# Fitting a nanobody to the sheet of ThiS

A shallow protein surface poses an awkward chemical problem: a binder must cover exposed hydrocarbon while satisfying any polar groups it takes away from water. Here the surface belonged to the thiamine biosynthesis protein ThiS from Sphaerotilaceae, where largely nonpolar strands lay beside a short, charged helix. Every structure and binding outcome below was computed, and none was measured in an assay.

Target sequence: MSEFTLNGQPQPLTPGLTVAALLAAHGRAPESVATALNGVFLPRAQREAACIQPGDAVTLIQPITGG

Starting nanobody: DVQLVESGGGLVQAGGSLRVSCAASGRTSSLVLMGWFRQAPGKEREFVAAIFLVEGITYYADSVKGRFTISRDSAKNTVYLQMNSLKPEDTAVYYCAAMKRIPDDSITDPEEYDYWGQGTQVTVSS

Predicted starting complex, target first:
Amino acid sequence: MSEFTLNGQPQPLTPGLTVAALLAAHGRAPESVATALNGVFLPRAQREAACIQPGDAVTLIQPITGG
Amino acid sequence: DVQLVESGGGLVQAGGSLRVSCAASGRTSSLVLMGWFRQAPGKEREFVAAIFLVEGITYYADSVKGRFTISRDSAKNTVYLQMNSLKPEDTAVYYCAAMKRIPDDSITDPEEYDYWGQGTQVTVSS
Repeated sequence: MSEFTLNGQPQPLTPGLTVAALLAAHGRAPESVATALNGVFLPRAQREAACIQPGDAVTLIQPITGG
Repeated sequence: DVQLVESGGGLVQAGGSLRVSCAASGRTSSLVLMGWFRQAPGKEREFVAAIFLVEGITYYADSVKGRFTISRDSAKNTVYLQMNSLKPEDTAVYYCAAMKRIPDDSITDPEEYDYWGQGTQVTVSS
């Protein structure tokens, strides 16, 4: 089974999954997080076109990490 | 409550390199993102590069991609901009900036940044 990571956690990869669809599946409003794909900031407008590939690392960036 | 101080600016010949630094002090634990903007004479302040302090994620303006590298120290209080293959059009005052909140997609918009340094002059001679 193909996998990617979400904030370092292995996730099963469904073919065709986009970053936008990933956020929707996790109940995240698009404006509530910033996103990165493989260490590079991914603007919100590009999320629908960003198809996740096997081995990709997706990072959700939140306003306060660790306090 | 947060102060940013740039250093490392100067005069350098075209094709040369220069490294500028920005030290953050005060309540720095609230910062999410630090970056660099520049303003050339007669032009608007423009985005250069940014780094998310915890995650290490970077973003660059197209005009500097491949030539400039942004990094941070292990304490995440200081960011650096390594500028290679400098051109006369890189001549500008370079400003350090920082954000306390998740960017709204516009990490290139100076209005989104909460704190600014005083600027350091970089001059590239031909």

Numbering runs sequentially along each chain, not by an antibody scheme. The starting nanobody, the first lead, laid CDR2 across the target's Phe41 and Ile61, while CDR3 reached the target's Ala34, Arg44 and Pro63. All substitutions were in the binder, and each mutant was built on the current lead and compared with it.

## Ile57Met + Ile102Tyr

With Ile57Met + Ile102Tyr applied, contact with the target was predicted to weaken, and the mutant was dropped. In CDR2, Ile57 had covered the target's Ala36, Gly39, Val40, Phe41, Thr59 and Ile61. In CDR3, Ile102 had lain along the target's Val33, Ala34 and Ile61 to Pro63. Flexible methionine or bulky tyrosine might have fitted poorly, but no reliable pose emerged to tell which.

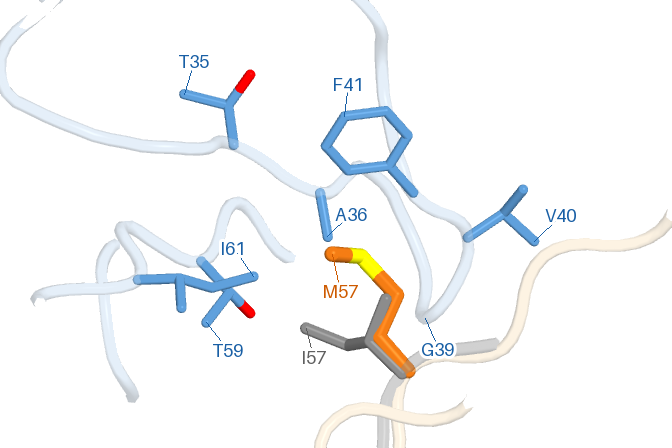
Ile57Met, overlaid on the earlier pose near target Ala36, Phe41 and Ile61, with the old side chain gray, the new one orange and target residues blue. Only one of the repeated predictions is pictured each time, with dashes for its possible hydrogen bonds; the text goes by what most predictions agree on, which may be fewer bonds.

## Phe52Tyr + Glu55Gly

Phe52Tyr + Glu55Gly was a probable impairment of binding and was discarded. These CDR2 residues had both touched the target's Ile61, and Phe52 also met its Phe41. The mutant could not be placed with confidence. Burying a hydroxyl or loosening the loop with glycine were both plausible costs.

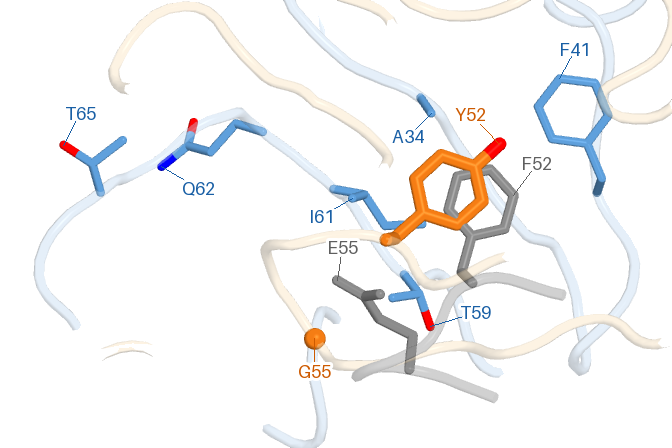
Phe52Tyr + Glu55Gly near target Phe41, Thr59 and Ile61.

## Glu55Arg + Ile57Glu

The binder bearing Glu55Arg + Ile57Glu was expected to engage the target less tightly than the current lead, which stayed. Its pose was uncertain. Replacing Ile57 brought a carboxylate to a mostly nonpolar patch, where shedding water is costly, though the charge reversal beside the target's Ile61 may also have mattered.

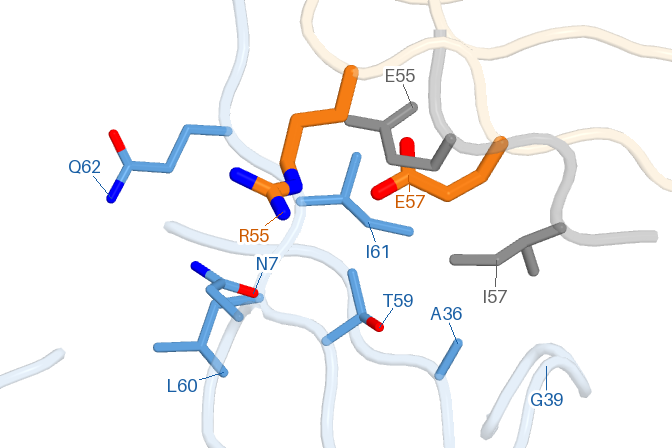
Glu55Arg + Ile57Glu near target Ala36, Thr59 and Ile61.

## Glu55Ile

In the Glu55Ile mutant, the predicted interaction was preserved, and the lead was unchanged. Isoleucine rested against the target's Ile61 as glutamate had, suggesting that this contact did not need a charge.

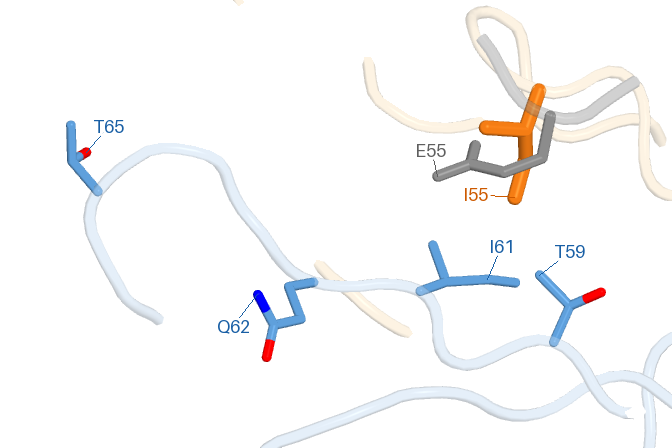
Glu55Ile near target Thr59 and Ile61.

## Pro103Val

With Pro103Val, the modelled complex seemed more tightly bound, and this mutant became the current lead. In CDR3, Pro103 had grazed the target's Ala34, whereas valine made no lasting contact. The pose shifted, and the binder's Ile102 left the target's Ile61. These contacts did not explain the gain, although removing proline's ring may have let the loop settle differently.

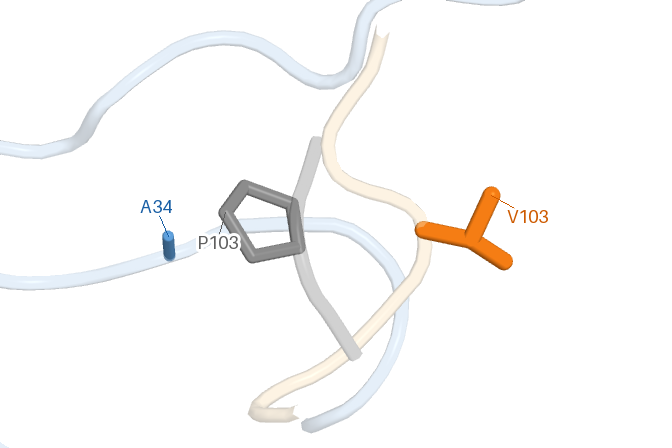
Pro103Val near target Ala34.

## Val103Ile

For the binder carrying Val103Ile, predicted association was on par with the current lead, so valine stayed. The longer side chain brushed the target's Ile64 and Thr65, apparently too lightly to matter.

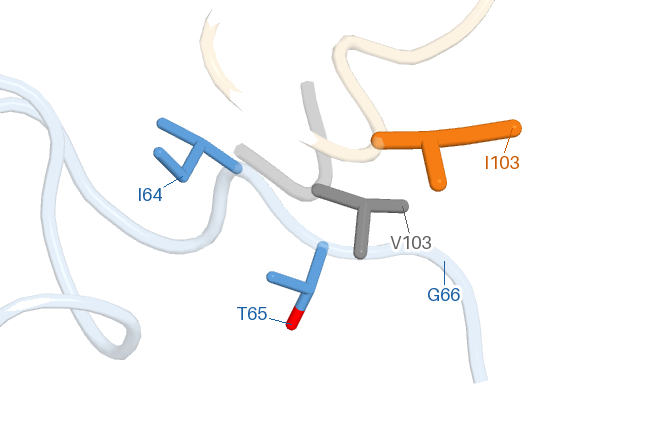
Val103Ile near target Ile64, Thr65 and Gly66.

## Ile107Glu

When Ile107Glu was applied, computed binding weakened sharply, and the substitution was rejected. In CDR3, Ile107 had leaned on the target's Phe41, and without it no dependable pose was found. A carboxylate was probably a poor replacement for hydrocarbon against that ring.

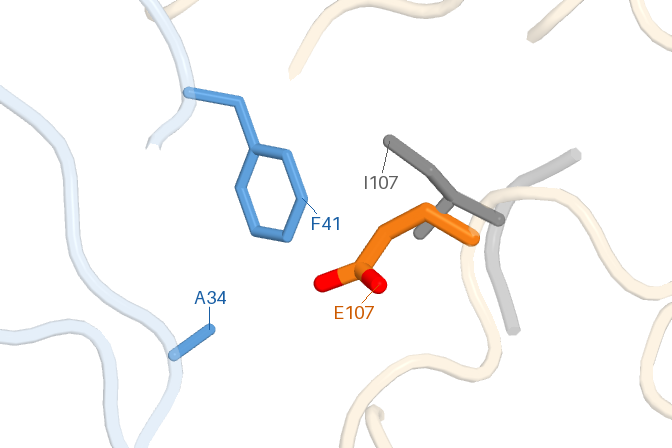
Ile107Glu near target Ala34 and Phe41.

## Phe52His + Ile57Phe

Phe52His + Ile57Phe was a probable severe impairment of binding and was set aside. Both original residues had contacted the target's Phe41 and Ile61, and the mutant had no well-defined placement. Histidine added polarity and phenylalanine added bulk, and either could have disturbed the fit.

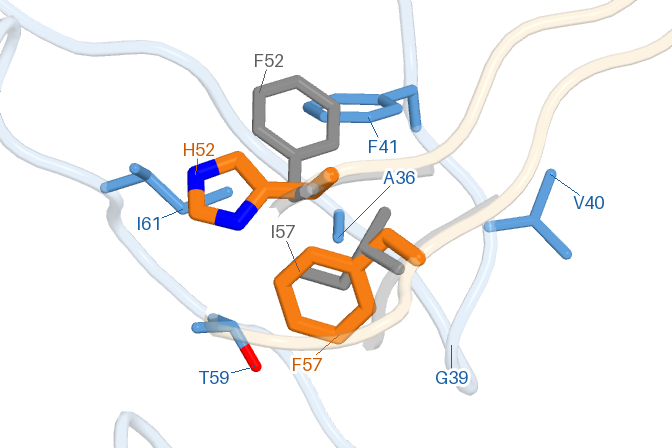
Phe52His + Ile57Phe near target Ala36, Phe41 and Ile61.

## Thr58Val + Asp104Ser

The binder bearing Thr58Val + Asp104Ser was predicted to engage the target more tightly and became the current lead. In CDR2, Val58 kept threonine's backbone hydrogen bonds to the target's Gly39 and Phe41, and valine generally suits such strand-like pairing. In CDR3, Asp104 had begun in a salt bridge with the target's Arg44 but by now only skimmed it. Ser104 instead met the target's Glu31, where a neutral residue would avoid repulsion. The binder's Glu55 lost contact with the target's Ile61. Neither substitution could be credited alone.

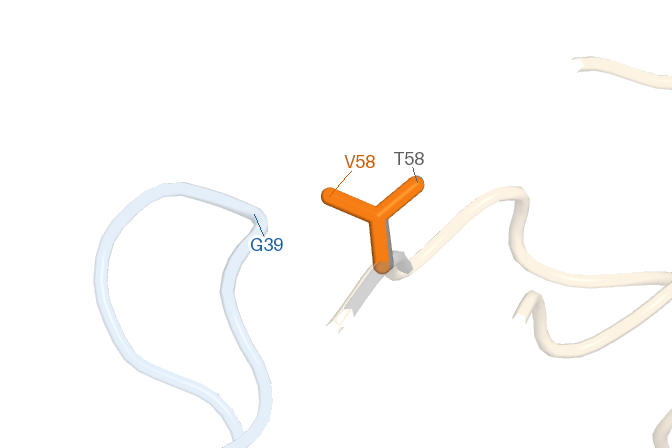
Thr58Val near target Gly39.

## Ile57Ala + Asp105Ser

In the Ile57Ala + Asp105Ser mutant, the predicted interaction was greatly weakened, so the lead stood. In CDR3, Asp105 had sat against the target's Pro43 and Arg44, bonding to both the backbone and the charged side chain of that arginine. Serine could form no salt bridge, and alanine would cover far less of the sheet than Ile57. No trustworthy pose remained to separate the effects.

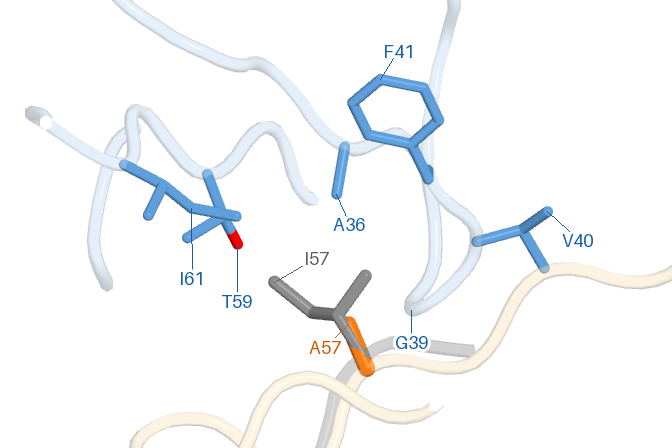
Ile57Ala, overlaid on the earlier pose near target Ala36, Phe41 and Ile61.

## Leu33Ile + Ile102Phe

With Leu33Ile + Ile102Phe, the modelled complex seemed much more tightly bound, and both substitutions entered the current lead. Position 33, in CDR1, made no stable target contact before or after. Ile102 had been only glancing off the target's Ala34 and Pro63, whereas Phe102 settled against Ala34 and Phe41. The binder's Val103 gained a backbone hydrogen bond to the target's Arg44, and its Glu55 returned to Ile61. The ring plausibly filled space above the small alanine, although an indirect contribution from Ile33 remained possible.

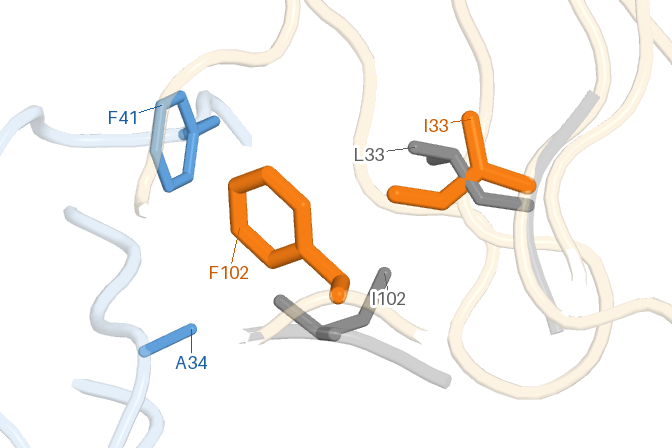
Leu33Ile + Ile102Phe, with target Ala34 and Phe41.

## Arg101Ile + Asp105Thr

For the binder carrying Arg101Ile + Asp105Thr, predicted association was strongly disfavored, and the mutant was abandoned. Its position on the target was unresolved. Threonine removed the charge that paired with the target's Arg44, a likely cost, but the binder also lost Arg101, which had lain against the target's Thr65.

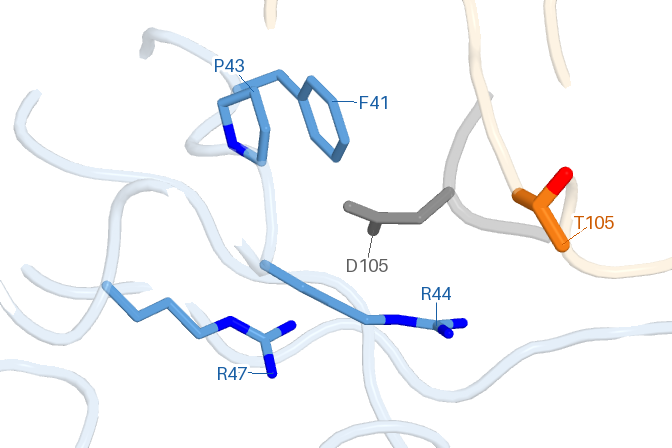
Asp105Thr, overlaid on the earlier pose near target Pro43, Arg44 and Arg47.

## Phe102Tyr + Ser104Asp

With Phe102Tyr + Ser104Asp applied, computed binding weakened greatly, and neither was kept. Tyr102 still met the target's Ala34 and Phe41 and added Pro63. Asp104 formed a salt bridge with the target's Arg44, which serine had only brushed. However, that arginine lost its salt bridge to Asp105 and its hydrogen bond to Val103. The aspartates may have competed for one partner, or the tyrosine hydroxyl may have displaced the loop.

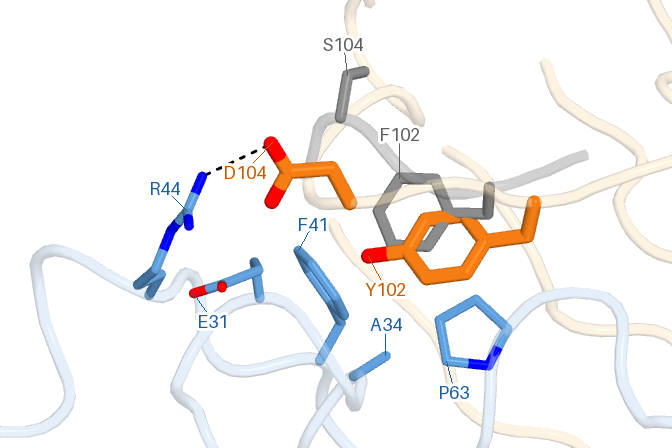
Phe102Tyr + Ser104Asp near target Ala34, Phe41 and Arg44.

## Ser29Leu + Tyr59Phe

Ser29Leu + Tyr59Phe was a probable impairment of binding and was not retained. Position 29, in CDR1, stayed clear of the target, and Phe59 in CDR2 kept tyrosine's contacts with the target's Phe41 and Pro43. The binder's Val103 lost its hydrogen bond to Arg44, which the local contacts did not explain.

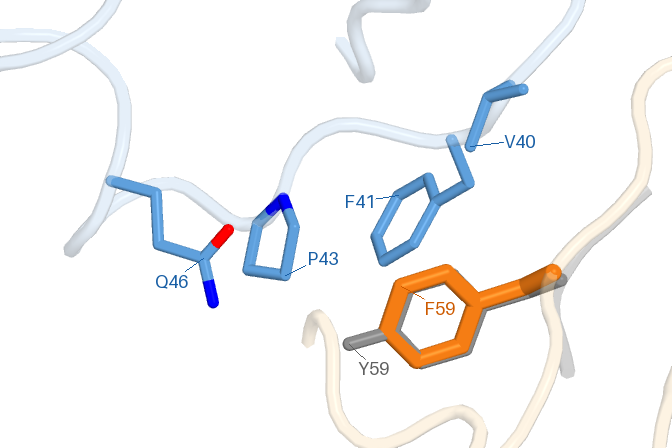
Tyr59Phe near target Phe41, Pro43 and Gln46.

## Phe102Gly

The binder bearing Phe102Gly was expected to engage the target far less tightly, so phenylalanine stayed. Glycine gave up the contacts with the target's Ala34 and Phe41, and Val103 lost its bond to Arg44. This lone substitution showed that position 102 mattered, perhaps both covering the target and steadying CDR3.

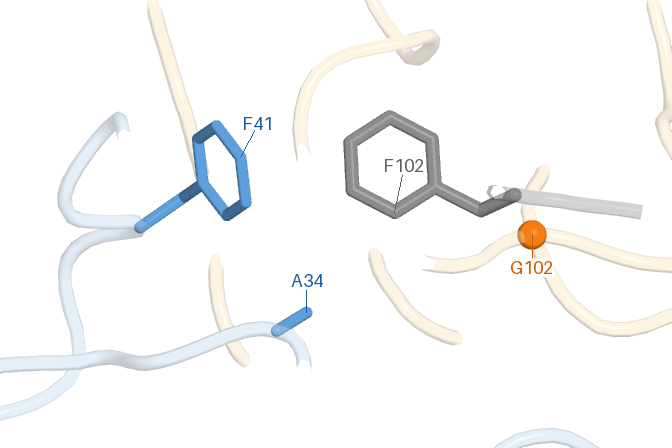
Phe102Gly near target Ala34 and Phe41.

## Ser30Gly + Phe102Leu

In the Ser30Gly + Phe102Leu mutant, the predicted interaction was much weakened, and the lead held. Position 30, in CDR1, had no consistent target contact either way. Leu102 missed the target's Phe41 and only skimmed Ala34 and Pro63, while Val103's hydrogen bond and Asp105's salt bridge to Arg44 disappeared. Hydrophobicity alone seemed insufficient, though Gly30 may have contributed.

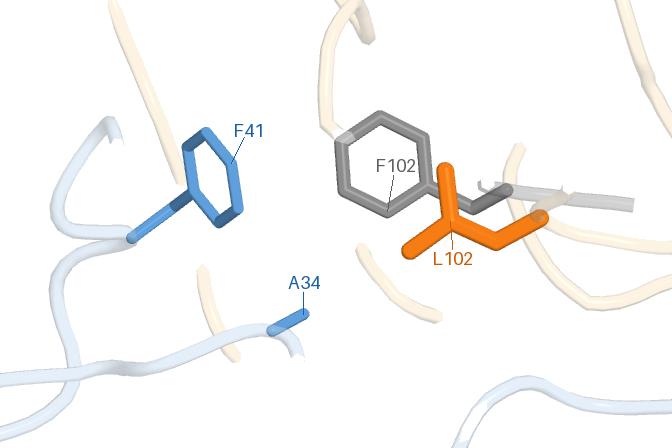
Phe102Leu near target Ala34 and Phe41.

## Ser30Thr + Phe102Trp

With Ser30Thr + Phe102Trp, the modelled complex seemed far more loosely bound, and the mutant was rejected. Thr30, like serine, stayed off the target. Trp102 lay against the target's Val33, Ala34, Gln62 and Pro63 but left Phe41, and Val103 again lost its bond to Arg44. The larger ring may not have fitted phenylalanine's place.

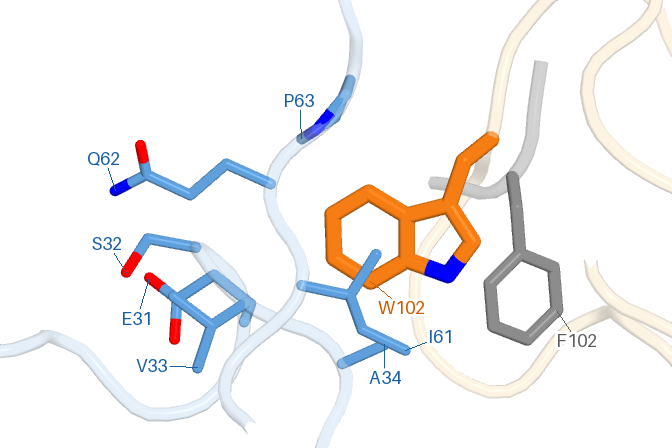
Phe102Trp near target Val33, Ala34, Gln62 and Pro63.

## Ser104Asn

For the binder carrying Ser104Asn, predicted association matched the current lead, which was retained. Asparagine, like serine, only grazed the target's Arg44, suggesting that either neutral polar residue would serve.

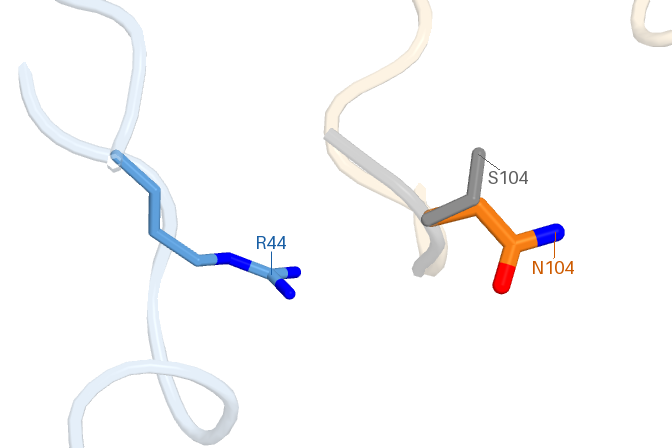
Ser104Asn near target Arg44.

## What this target wants from a binder

The best design carried Leu33Ile + Thr58Val + Ile102Phe + Pro103Val + Asp104Ser. It was predicted to bind far better than the starting nanobody, with moderate confidence in its interface.

Final nanobody: DVQLVESGGGLVQAGGSLRVSCAASGRTSSLVIMGWFRQAPGKEREFVAAIFLVEGIVYYADSVKGRFTISRDSAKNTVYLQMNSLKPEDTAVYYCAAMKRFVSDSITDPEEYDYWGQGTQVTVSS

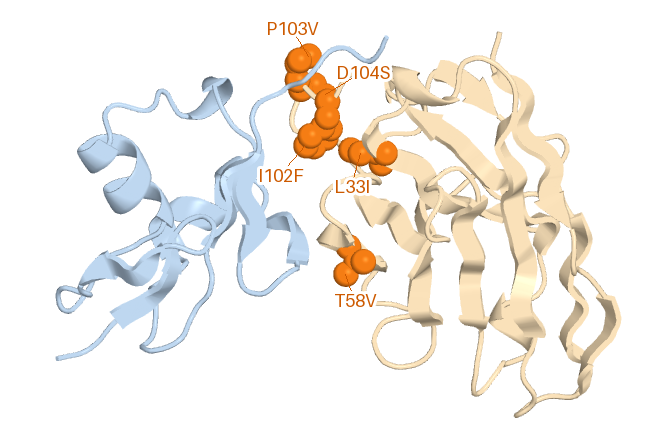
The final complex, with the target pale blue, the binder pale orange and side chains differing from the start as orange spheres.

The predictions favored nonpolar cover around the target's Phe41 and Ile61, supplied by the binder's Phe52, Ile57, Tyr59, Phe102 and Ile107, with backbone pairing from Val58. Position 102 did best with phenylalanine, reaching both Ala34 and Phe41. At the target's Arg44, they favored a salt bridge from Asp105 and a backbone hydrogen bond from Val103, with a neutral residue at 104. Position 103 preferred valine or isoleucine to proline, and position 55 accepted glutamate or isoleucine.

The predictions disfavored a carboxylate at 107 and loss of the side chain at 102. Mutants that replaced Phe52, Ile57 or Asp105, restored Asp104, or put leucine, tyrosine or tryptophan at 102 also fared worse, but each carried a second substitution, so those cautions were less certain.